# Mutating an antibody Fv against the thioester hydrolase YbgC

The target is the acyl-CoA thioester hydrolase YbgC from Acetobacteraceae.

Target sequence: MEHKIDFRIYYEDTDAGGVVYHARYLALAERARTEAIRAQGQAASDLLADYGLAFVVRHAAMDYRAPLRLDDIVCVTTRMTELGAASCRLVQDFHRVGADEAGADCGTLDVRLACIRAGDGRAARFPPRWRDLLRALVA

Starting Fv, with heavy (HC) and light (LC) chains each numbered sequentially: VH: QVQLVQSGAEVKKPGASVKVSCKASGYTFTKYNLHWVRQAPGQGLEWMGRIFPEAGAAKYAPRLQDRVTMTRDTSTSTVYMELSSLRSEDTAVYYCARFKIISKDNYWGQGTTVTVSS VL: DVVMTQSPLSLPVTLGQPASISCKSSQSLEDDDVEAILHWFQQRPGQSPRRLIYKVSNRSSGVPDRFSGSGSGTDFTLKISRVEAEDVGVYYCMQDFYLPDTFGQGTRLEIK

In silico complex, binder last:
């Protein structure tokens, strides 16, 4: 199931050229992943609090296709493309709300996450309940 | 003081539906999952499911998922459990509860008796 | 579903004596990365349940220190060091490691 969330673009997101700074897409994407998990009934802090585990980003590849500007609203979609025992891969698309077909597709992030033990950083398997939660996002 | 106050007893016929409410107070309603647990007369506890009020997301016990729906109203801090196609074996006390894996505290409603008889 | 099996199902105890309740799960409630997630509940006559012990051995708020929990893997135990009159009731273990949550059948503790 695909998750969607809208963000408004603020001054803090833009650069000297008047468009969203390239690194800000990663920050928006992280917020979108956090809300996708929350929509399944888990707060972001629950993995650490309940299990002593955490997500880390292992790889992120961003393709930028059209700019976003101050006051634009971007819809970020999140779907799971691979789910392993200790890792997962998500694709997140950025679409400008209200744009004509040209310029509506602003970019795509391909991100790979790993589950780790917070205490020592070693890879860890997702708890069964978290694997079930992540499975709900599989496209 | 955290309180969970449930709606009153219900008497239903087989095939009907029942909707039990659980009004929460004394805490931030949207931050905690609420669970539904039932207990048939002389029997043990059966977990029915849980709802996360912020998102309205629910997870149900597989045995019941075709007949149970959990919803909430954030403006009244109330969760609802609706069980459809009632059978005599659904006669039970239905509890709402707030508990969490690491929390020292747990809270239970007073229970709602649902009787299904012809 | 994970099956939780309690023994004994009925436990008559003399006041002041210890009591011990066993709970066995059909699957491990832990792995190398996650400590066991097993809870104990008490239901006194005519009352709602309350949680006594969470995550095997941690007492919930207001629970007397005469209650203790132990165990790992598939085998867990609740102990009451000295049974008091207010301890009469039914005790349930519950696993919260796999979906759905599942309870044991209950152990009825009575004063003989």
């Amino acid at each position: 199931m695909e998750h969607k969330i809208d963000f408004r673009i603020y001054y803090e997101d833009t650069d000297a050229g008047g468009v969203v700074y390239h690194a800000r897409y990663l920050a928006l994407a992280e917020r979108a992943r956090t809300e996708a998990i929350r929509a399944q009934g888990q707060a972001a802090s629950d993995l650490l609090a309940d299990y002593g585990l955490a997500f880390v980003v292992r790889h992120a590849a961003m393709d930028y296709r059209a700019p976003l500007r101050l006051d634009d609203i971007v819809c970020v979609t999140t779907r799971m493309t691979e789910l392993g025992a200790a890792s997962c891969r998500l694709v997140q698309d950025f679409h400008r709300v209200g744009a004509d077909e040209a310029g509506a597709d602003c970019g795509t992030l391909d991100v790979r996450l790993a589950c780790i033990r917070a205490g020592d950083g070693r890879a860890a398997r997702f708890p069964p309940r978290w694997r079930d939660l992540l499975r709900a996002l599989v496209a | 003081q955290v309180q969970l106050v449930q709606s009153g007893a219900e008497v239903k016929k087989p095939g009907a539906s029942v909707k039990v409410s659980c009004k929460a107070s004394g805490y931030t309603f949207t931050k905690y999952n609420l669970h539904w647990v039932r207990q048939a007369p002389g029997q043990g506890l059966e977990w029915m499911g849980r709802i996360f009020p912020e998102a309205g997301a629910a997870k149900y016990a597989p045995r019941l998922q075709d007949r149970v729906t959990m919803t909430r109203d954030t403006s009244t801090s109330t969760v609802y459990m609706e069980l459809s196609s009632l059978r005599s074996e659904d006669t039970a006390v239905y509890y709402c509860a707030r508990f969490k894996i690491i929390s020292k505290d747990n809270y239970w409603g007073q229970g709602t008796t649902v009787t299904v008889s012809s | 579903d994970v099956v939780m099996t309690q023994s004994p199902l009925s436990l008559p105890v003399t006041l002041g004596q210890p009591a011990s309740i066993s709970c066995k799960s059909s699957q491990s409630l832990e792995d190398d990365d996650v400590e066991a997630i097993l809870h104990w509940f008490q239901q006194r006559p005519g009352q709602s349940p309350r949680r006594l012990i969470y995550k095997v051995s941690n007492r919930s708020s207001g629970v007397p220190d005469r209650f203790s929990g132990s165990g790992s893997g598939t085998d867990f135990t609740l102990k009451i060091s000295r049974v008091e009159a207010e301890d009469v009731g039914v005790y349930y273990c519950m696993q919260d490691f796999y979906l759905p949550d599942t309870f044991g059948q209950g152990t009825r503790l009575e004063i003989k």

All structures and outcomes here are computed predictions, plausible but not checked by measurement.

## Trial 1

Two LC mutations go in together: D to W at position 31 in CDR-L1 and D to W at position 96 in CDR-L3. The aspartates only graze target R125 and R129, respectively. For this binder, the pair is predicted to be roughly binding-neutral.

LC W31 lies along target R125 to P128 and LC W96 against target R129, both with hydrogen bonds. However, LC D33 and Y98 lose hydrogen bonds of their own, which may cancel the gain. The starting design remains the template, the best design so far.

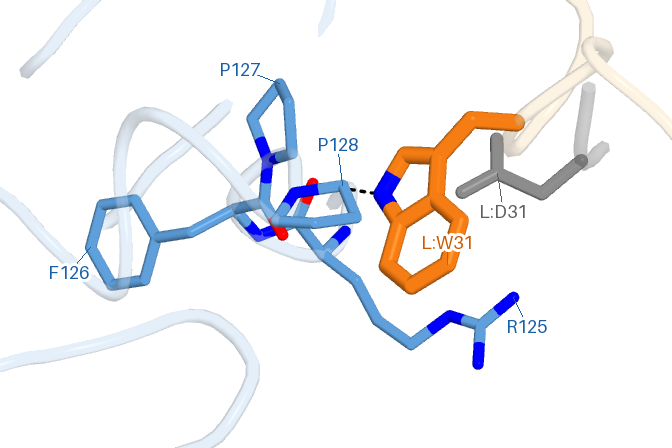
D to W at LC position 31, with the old side chain gray, the new one orange, and target R125, F126, P127 and P128 blue. Here and below, any dashes link polar atoms that lie close in one sampled model; some don't hold up in repeat predictions, and the text doesn't count them.

## Trial 2

The mutation is P to E at LC position 100 in CDR-L3, where proline brushes target R129. Relative to the template, it is likely neutral for binding.

The glutamate finds no lasting partner despite the nearby arginine. The template stays.

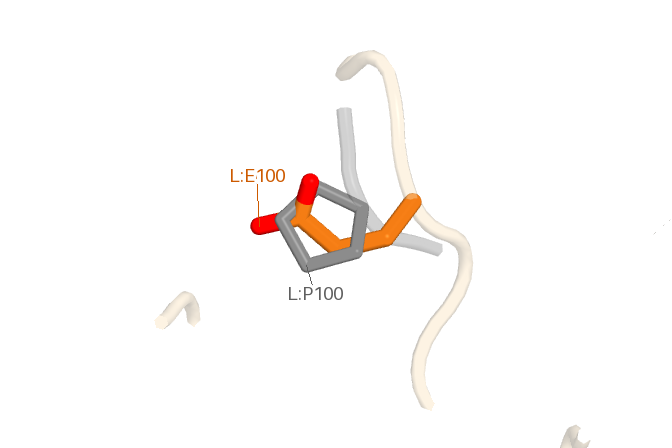
P to E at LC position 100, with no target residue near enough to draw.

## Trial 3

Here D to I at LC position 33 is examined. This CDR-L1 aspartate forms a salt bridge with target R117, rests on A124 and hydrogen-bonds to the R125 backbone. Predicted binding is diminished.

The variant cannot be placed reliably on the target. A plausible cause is that isoleucine has no polar group to offer this partly polar site. The template is kept.

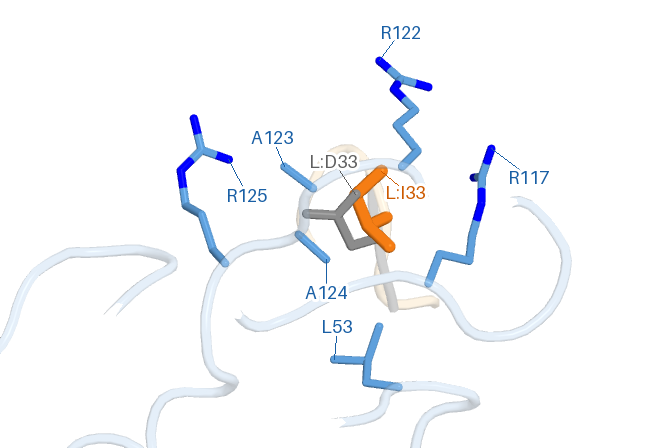
D to I at LC position 33, near target L53, R117, A124 and R125.

## Trial 4

This trial combines F to P at HC position 52 in CDR-H2 with D to Y at LC position 101 in CDR-L3. The phenylalanine sits against target R38 and G41, and the aspartate pairs with target R129. Due to these mutations, the modelled interaction is severely undermined.

No dependable pose emerges. Losing either the aromatic packing or the salt bridge could be responsible, and proline may also distort its loop. Neither mutation is kept.

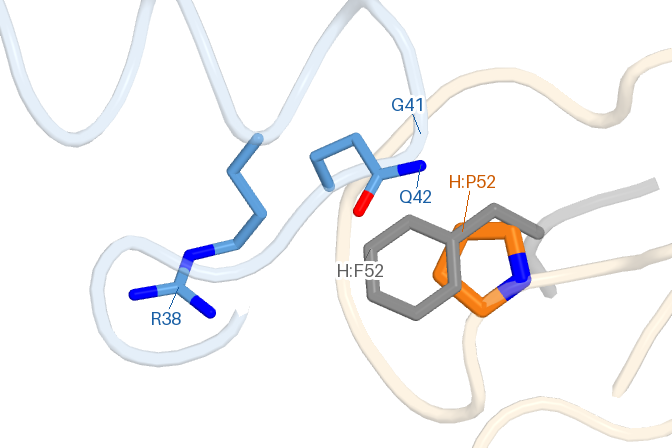
F to P at HC position 52, beside target R38, G41 and Q42.

## Trial 5

The mutations are F to H at HC position 52, I to R at HC position 102 in CDR-H3, and D to W at LC position 33. On the target, the phenylalanine touches R38 and G41, the isoleucine A49 and D50, and the aspartate R117, A124 and R125. For this binder, the combination is predicted to hinder binding.

The modelled arrangement is too uncertain to reveal new contacts or a cause. The template is unchanged.

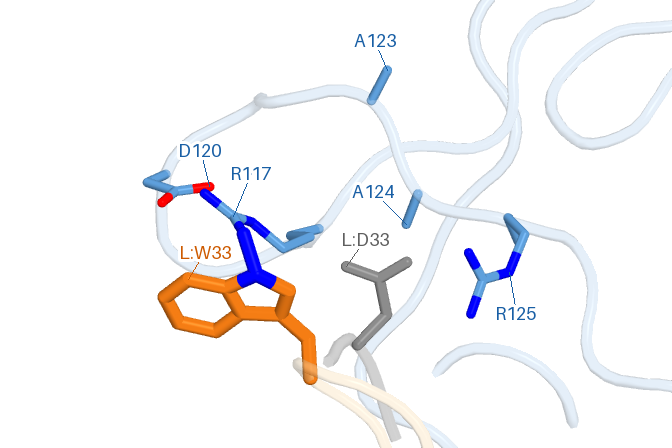
D to W at LC position 33, near target R117, D120, A124 and R125.

## Trial 6

The mutation is F to W at LC position 97, a CDR-L3 residue resting on target P128. Relative to the template, it is likely beneficial for binding.

Tryptophan keeps that contact and extends to target Y51 and P127, while LC V34 gains target L53. The broader ring probably covers more of this proline and tyrosine surface. This variant becomes the template.

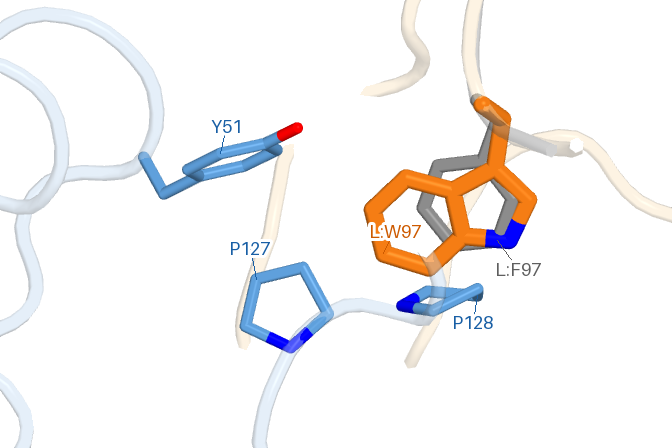
F to W at LC position 97, with target Y51, P127 and P128.

## Trial 7

Here D to Y at LC position 33 and D to G at LC position 96 are examined. In the template, LC D33 pairs with target R117 and touches A124, while LC D96 forms a salt bridge with target R129. Predicted binding is enhanced.

LC Y33 lies against target L53, R117 and A124, and LC G96 makes a backbone hydrogen bond to target R129. Wider packing and a more adaptable loop may outweigh the lost salt bridges, but the effects cannot be separated. Both mutations enter the template.

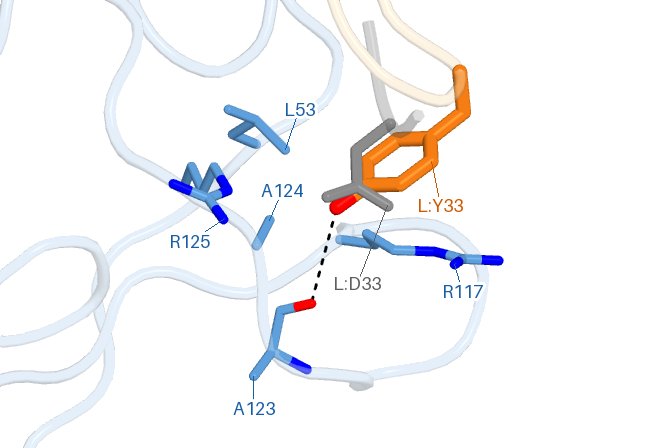
D to Y at LC position 33, among target L53, R117, A124 and R125.

## Trial 8

The mutation is I to N at HC position 102, where isoleucine contacts target A49 and D50. Due to this change, the computed interaction is reinforced.

Asparagine hydrogen-bonds to the backbone of target A49, suggesting that an amide suits this part of the helix better than a hydrocarbon. Elsewhere, HC E54 regains a salt bridge with target R38, while hydrogen bonds to target Q40 and G41 disappear. The mutation carries forward.

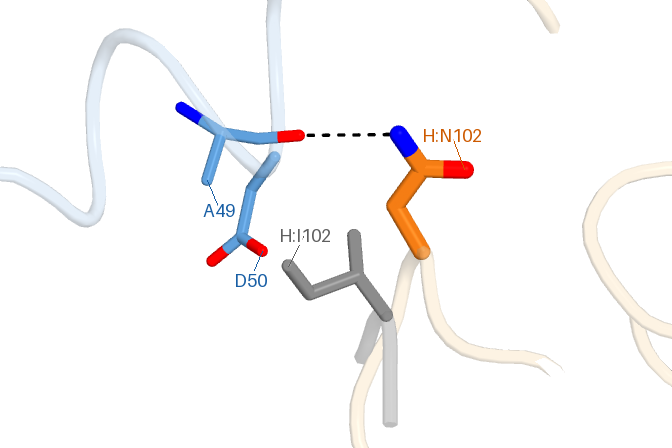
I to N at HC position 102, beside target A49 and D50.

## Trial 9

This trial combines F to L at HC position 52, W to Y at LC position 97 and D to S at LC position 101. On the target, the phenylalanine touches R38 and G41, the tryptophan covers Y51, P127 and P128, and the aspartate pairs with R129. For this binder, the set is expected to hinder binding greatly.

Leucine retains only target G41, tyrosine only target P128, and serine trades the salt bridge for a hydrogen bond. The thinner packing and lost charge pairing may all contribute. The template stays.

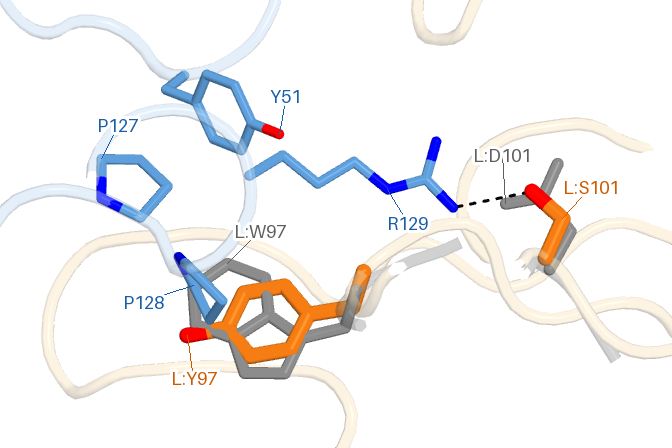
W to Y at LC position 97 and D to S at LC position 101, with target Y51, P127, P128 and R129.

## Trial 10

The mutations are E to D at HC position 54 in CDR-H2, D to N at LC position 31 and Y to D at LC position 33. The two outgoing acids form salt bridges with target R38 and R125, respectively, and the tyrosine leans on target L53 and R117. Relative to the template, the set is likely beneficial for binding.

HC D54 keeps the salt bridge, LC N31 only grazes target R125, and LC D33 touches target A124 and hydrogen-bonds to the R125 backbone. LC W97 loses target Y51. These mixed changes do not clearly explain the gain. All three mutations join the template.

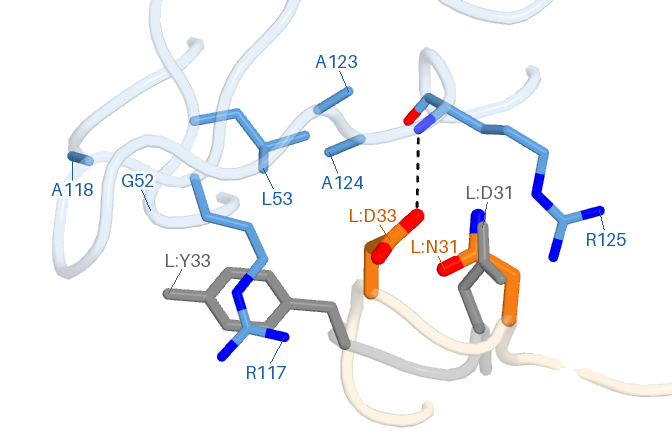
Y to D at LC position 33 and D to N at LC position 31, near target L53, R117, A124 and R125.

## Trial 11

Here P to Y at LC position 100 is examined, replacing a proline in marginal contact with target R129. Predicted binding is essentially unaffected.

Like glutamate earlier, tyrosine makes no persistent target contact, so this side chain probably contributes little. The template keeps proline.

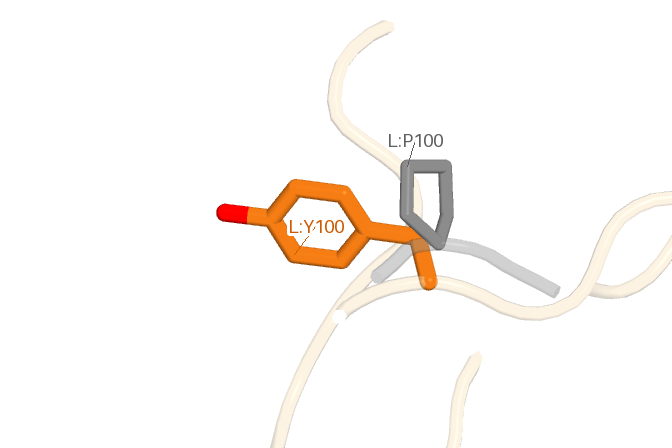
P to Y at LC position 100, with no target residue within drawing range.

## Trial 12

The mutation is D to N at HC position 54, where aspartate lies against target R38 in a salt bridge. Due to this change, the predicted interaction is undermined.

Asparagine still touches the arginine but loses the salt bridge, and HC F52 loses target A43. Because the side chain's size hardly changes, the missing charge is the likely cause. The template retains aspartate.

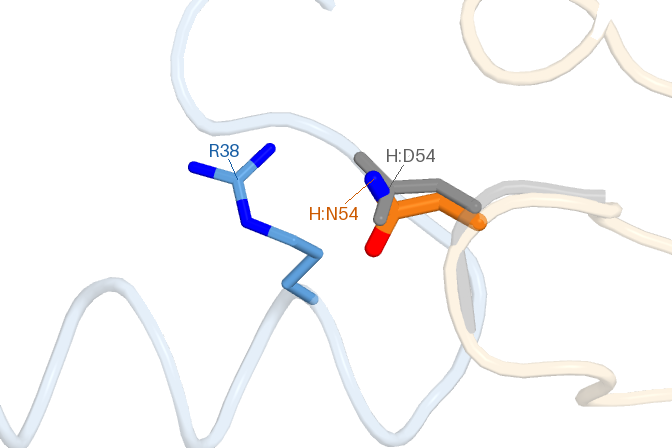
D to N at HC position 54, beside target R38.

## Trial 13

This trial pairs D to Y at LC position 33 with Y to E at LC position 98 in CDR-L3. The aspartate contacts target A124 and the R125 backbone, while the tyrosine rests on target P128 and makes a backbone hydrogen bond to R129. For this binder, the pair is predicted to hinder binding.

LC E98 preserves those contacts. LC Y33 touches target A124 and R125 without the hydrogen bond, and LC V34 loses target L53. Since LC Y33 accompanies a gain in trial 7, the cost may come from its changed surroundings or the missing ring at LC position 98. Neither mutation is kept.

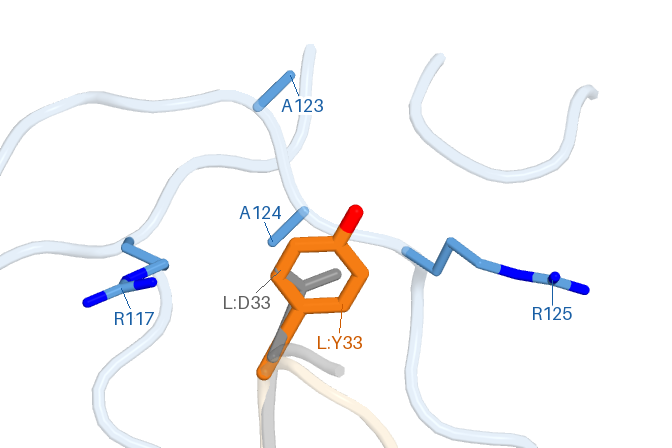
D to Y at LC position 33, with target R117, A123, A124 and R125.

## Trial 14

The mutations are N to W at LC position 31 and D to I at LC position 33. The asparagine skims target R125, while the aspartate touches target A124 and hydrogen-bonds to the R125 backbone. Relative to the template, the pair is likely very detrimental to binding.

LC W31 meets target R125 and P128, and LC I33 meets target R117, but the backbone hydrogen bond is gone. Trial 3 makes isoleucine the stronger suspect, though tryptophan may add to the cost. The template stands.

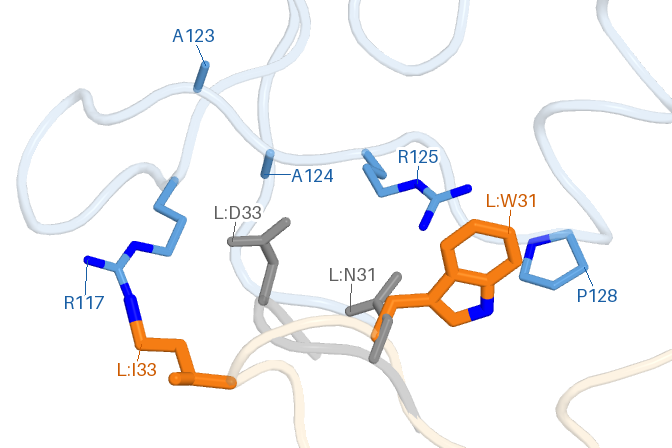
D to I at LC position 33 and N to W at LC position 31, near target R117, A124, R125 and P128.

## The best design

The trial 10 variant is best overall, with far better predicted binding than the start. It carries HC D54 and N102 and LC N31, G96 and W97, with LC position 33 back at its original aspartate.

Final sequence: VH: QVQLVQSGAEVKKPGASVKVSCKASGYTFTKYNLHWVRQAPGQGLEWMGRIFPDAGAAKYAPRLQDRVTMTRDTSTSTVYMELSSLRSEDTAVYYCARFKINSKDNYWGQGTTVTVSS VL: DVVMTQSPLSLPVTLGQPASISCKSSQSLENDDVEAILHWFQQRPGQSPRRLIYKVSNRSSGVPDRFSGSGSGTDFTLKISRVEAEDVGVYYCMQGWYLPDTFGQGTRLEIK

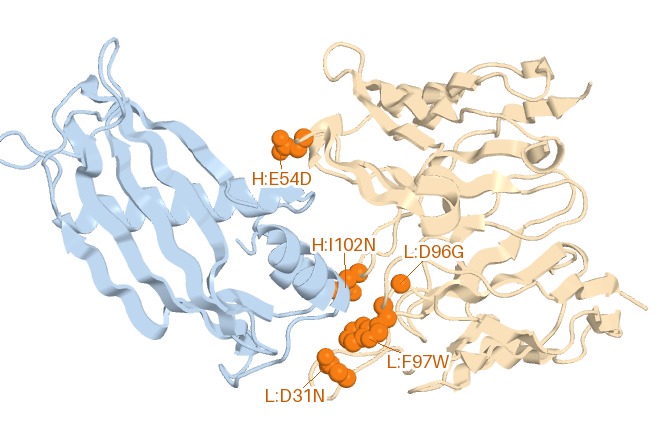
The final complex, with the target pale blue, the binder pale orange and side chains that differ from the start as orange spheres.

## What this target wants from a binder

The predictions favor complementary charges: acids at HC position 54 and LC position 101 facing target R38 and R129. HC K100, never varied, likewise pairs with target D46 and D50.

They also favor aromatic packing, with tryptophan at LC position 97 on target P128 and phenylalanine at HC position 52 along target G41 to A43, although the latter is only replaced alongside other mutations. LC V34 and I37 add nonpolar contact with target Y51. Small polar side chains, HC N102 and LC D33, suit the target backbone at A49 and R125, while LC G96 and Y98 hold target R129 through backbone hydrogen bonds.

The predictions disfavor isoleucine at LC position 33, a neutral amide at HC position 54, and replacing HC F52 and LC D101 together. Neither substitution at LC position 100 helps, and added bulk appears to offer little when it displaces existing hydrogen bonds.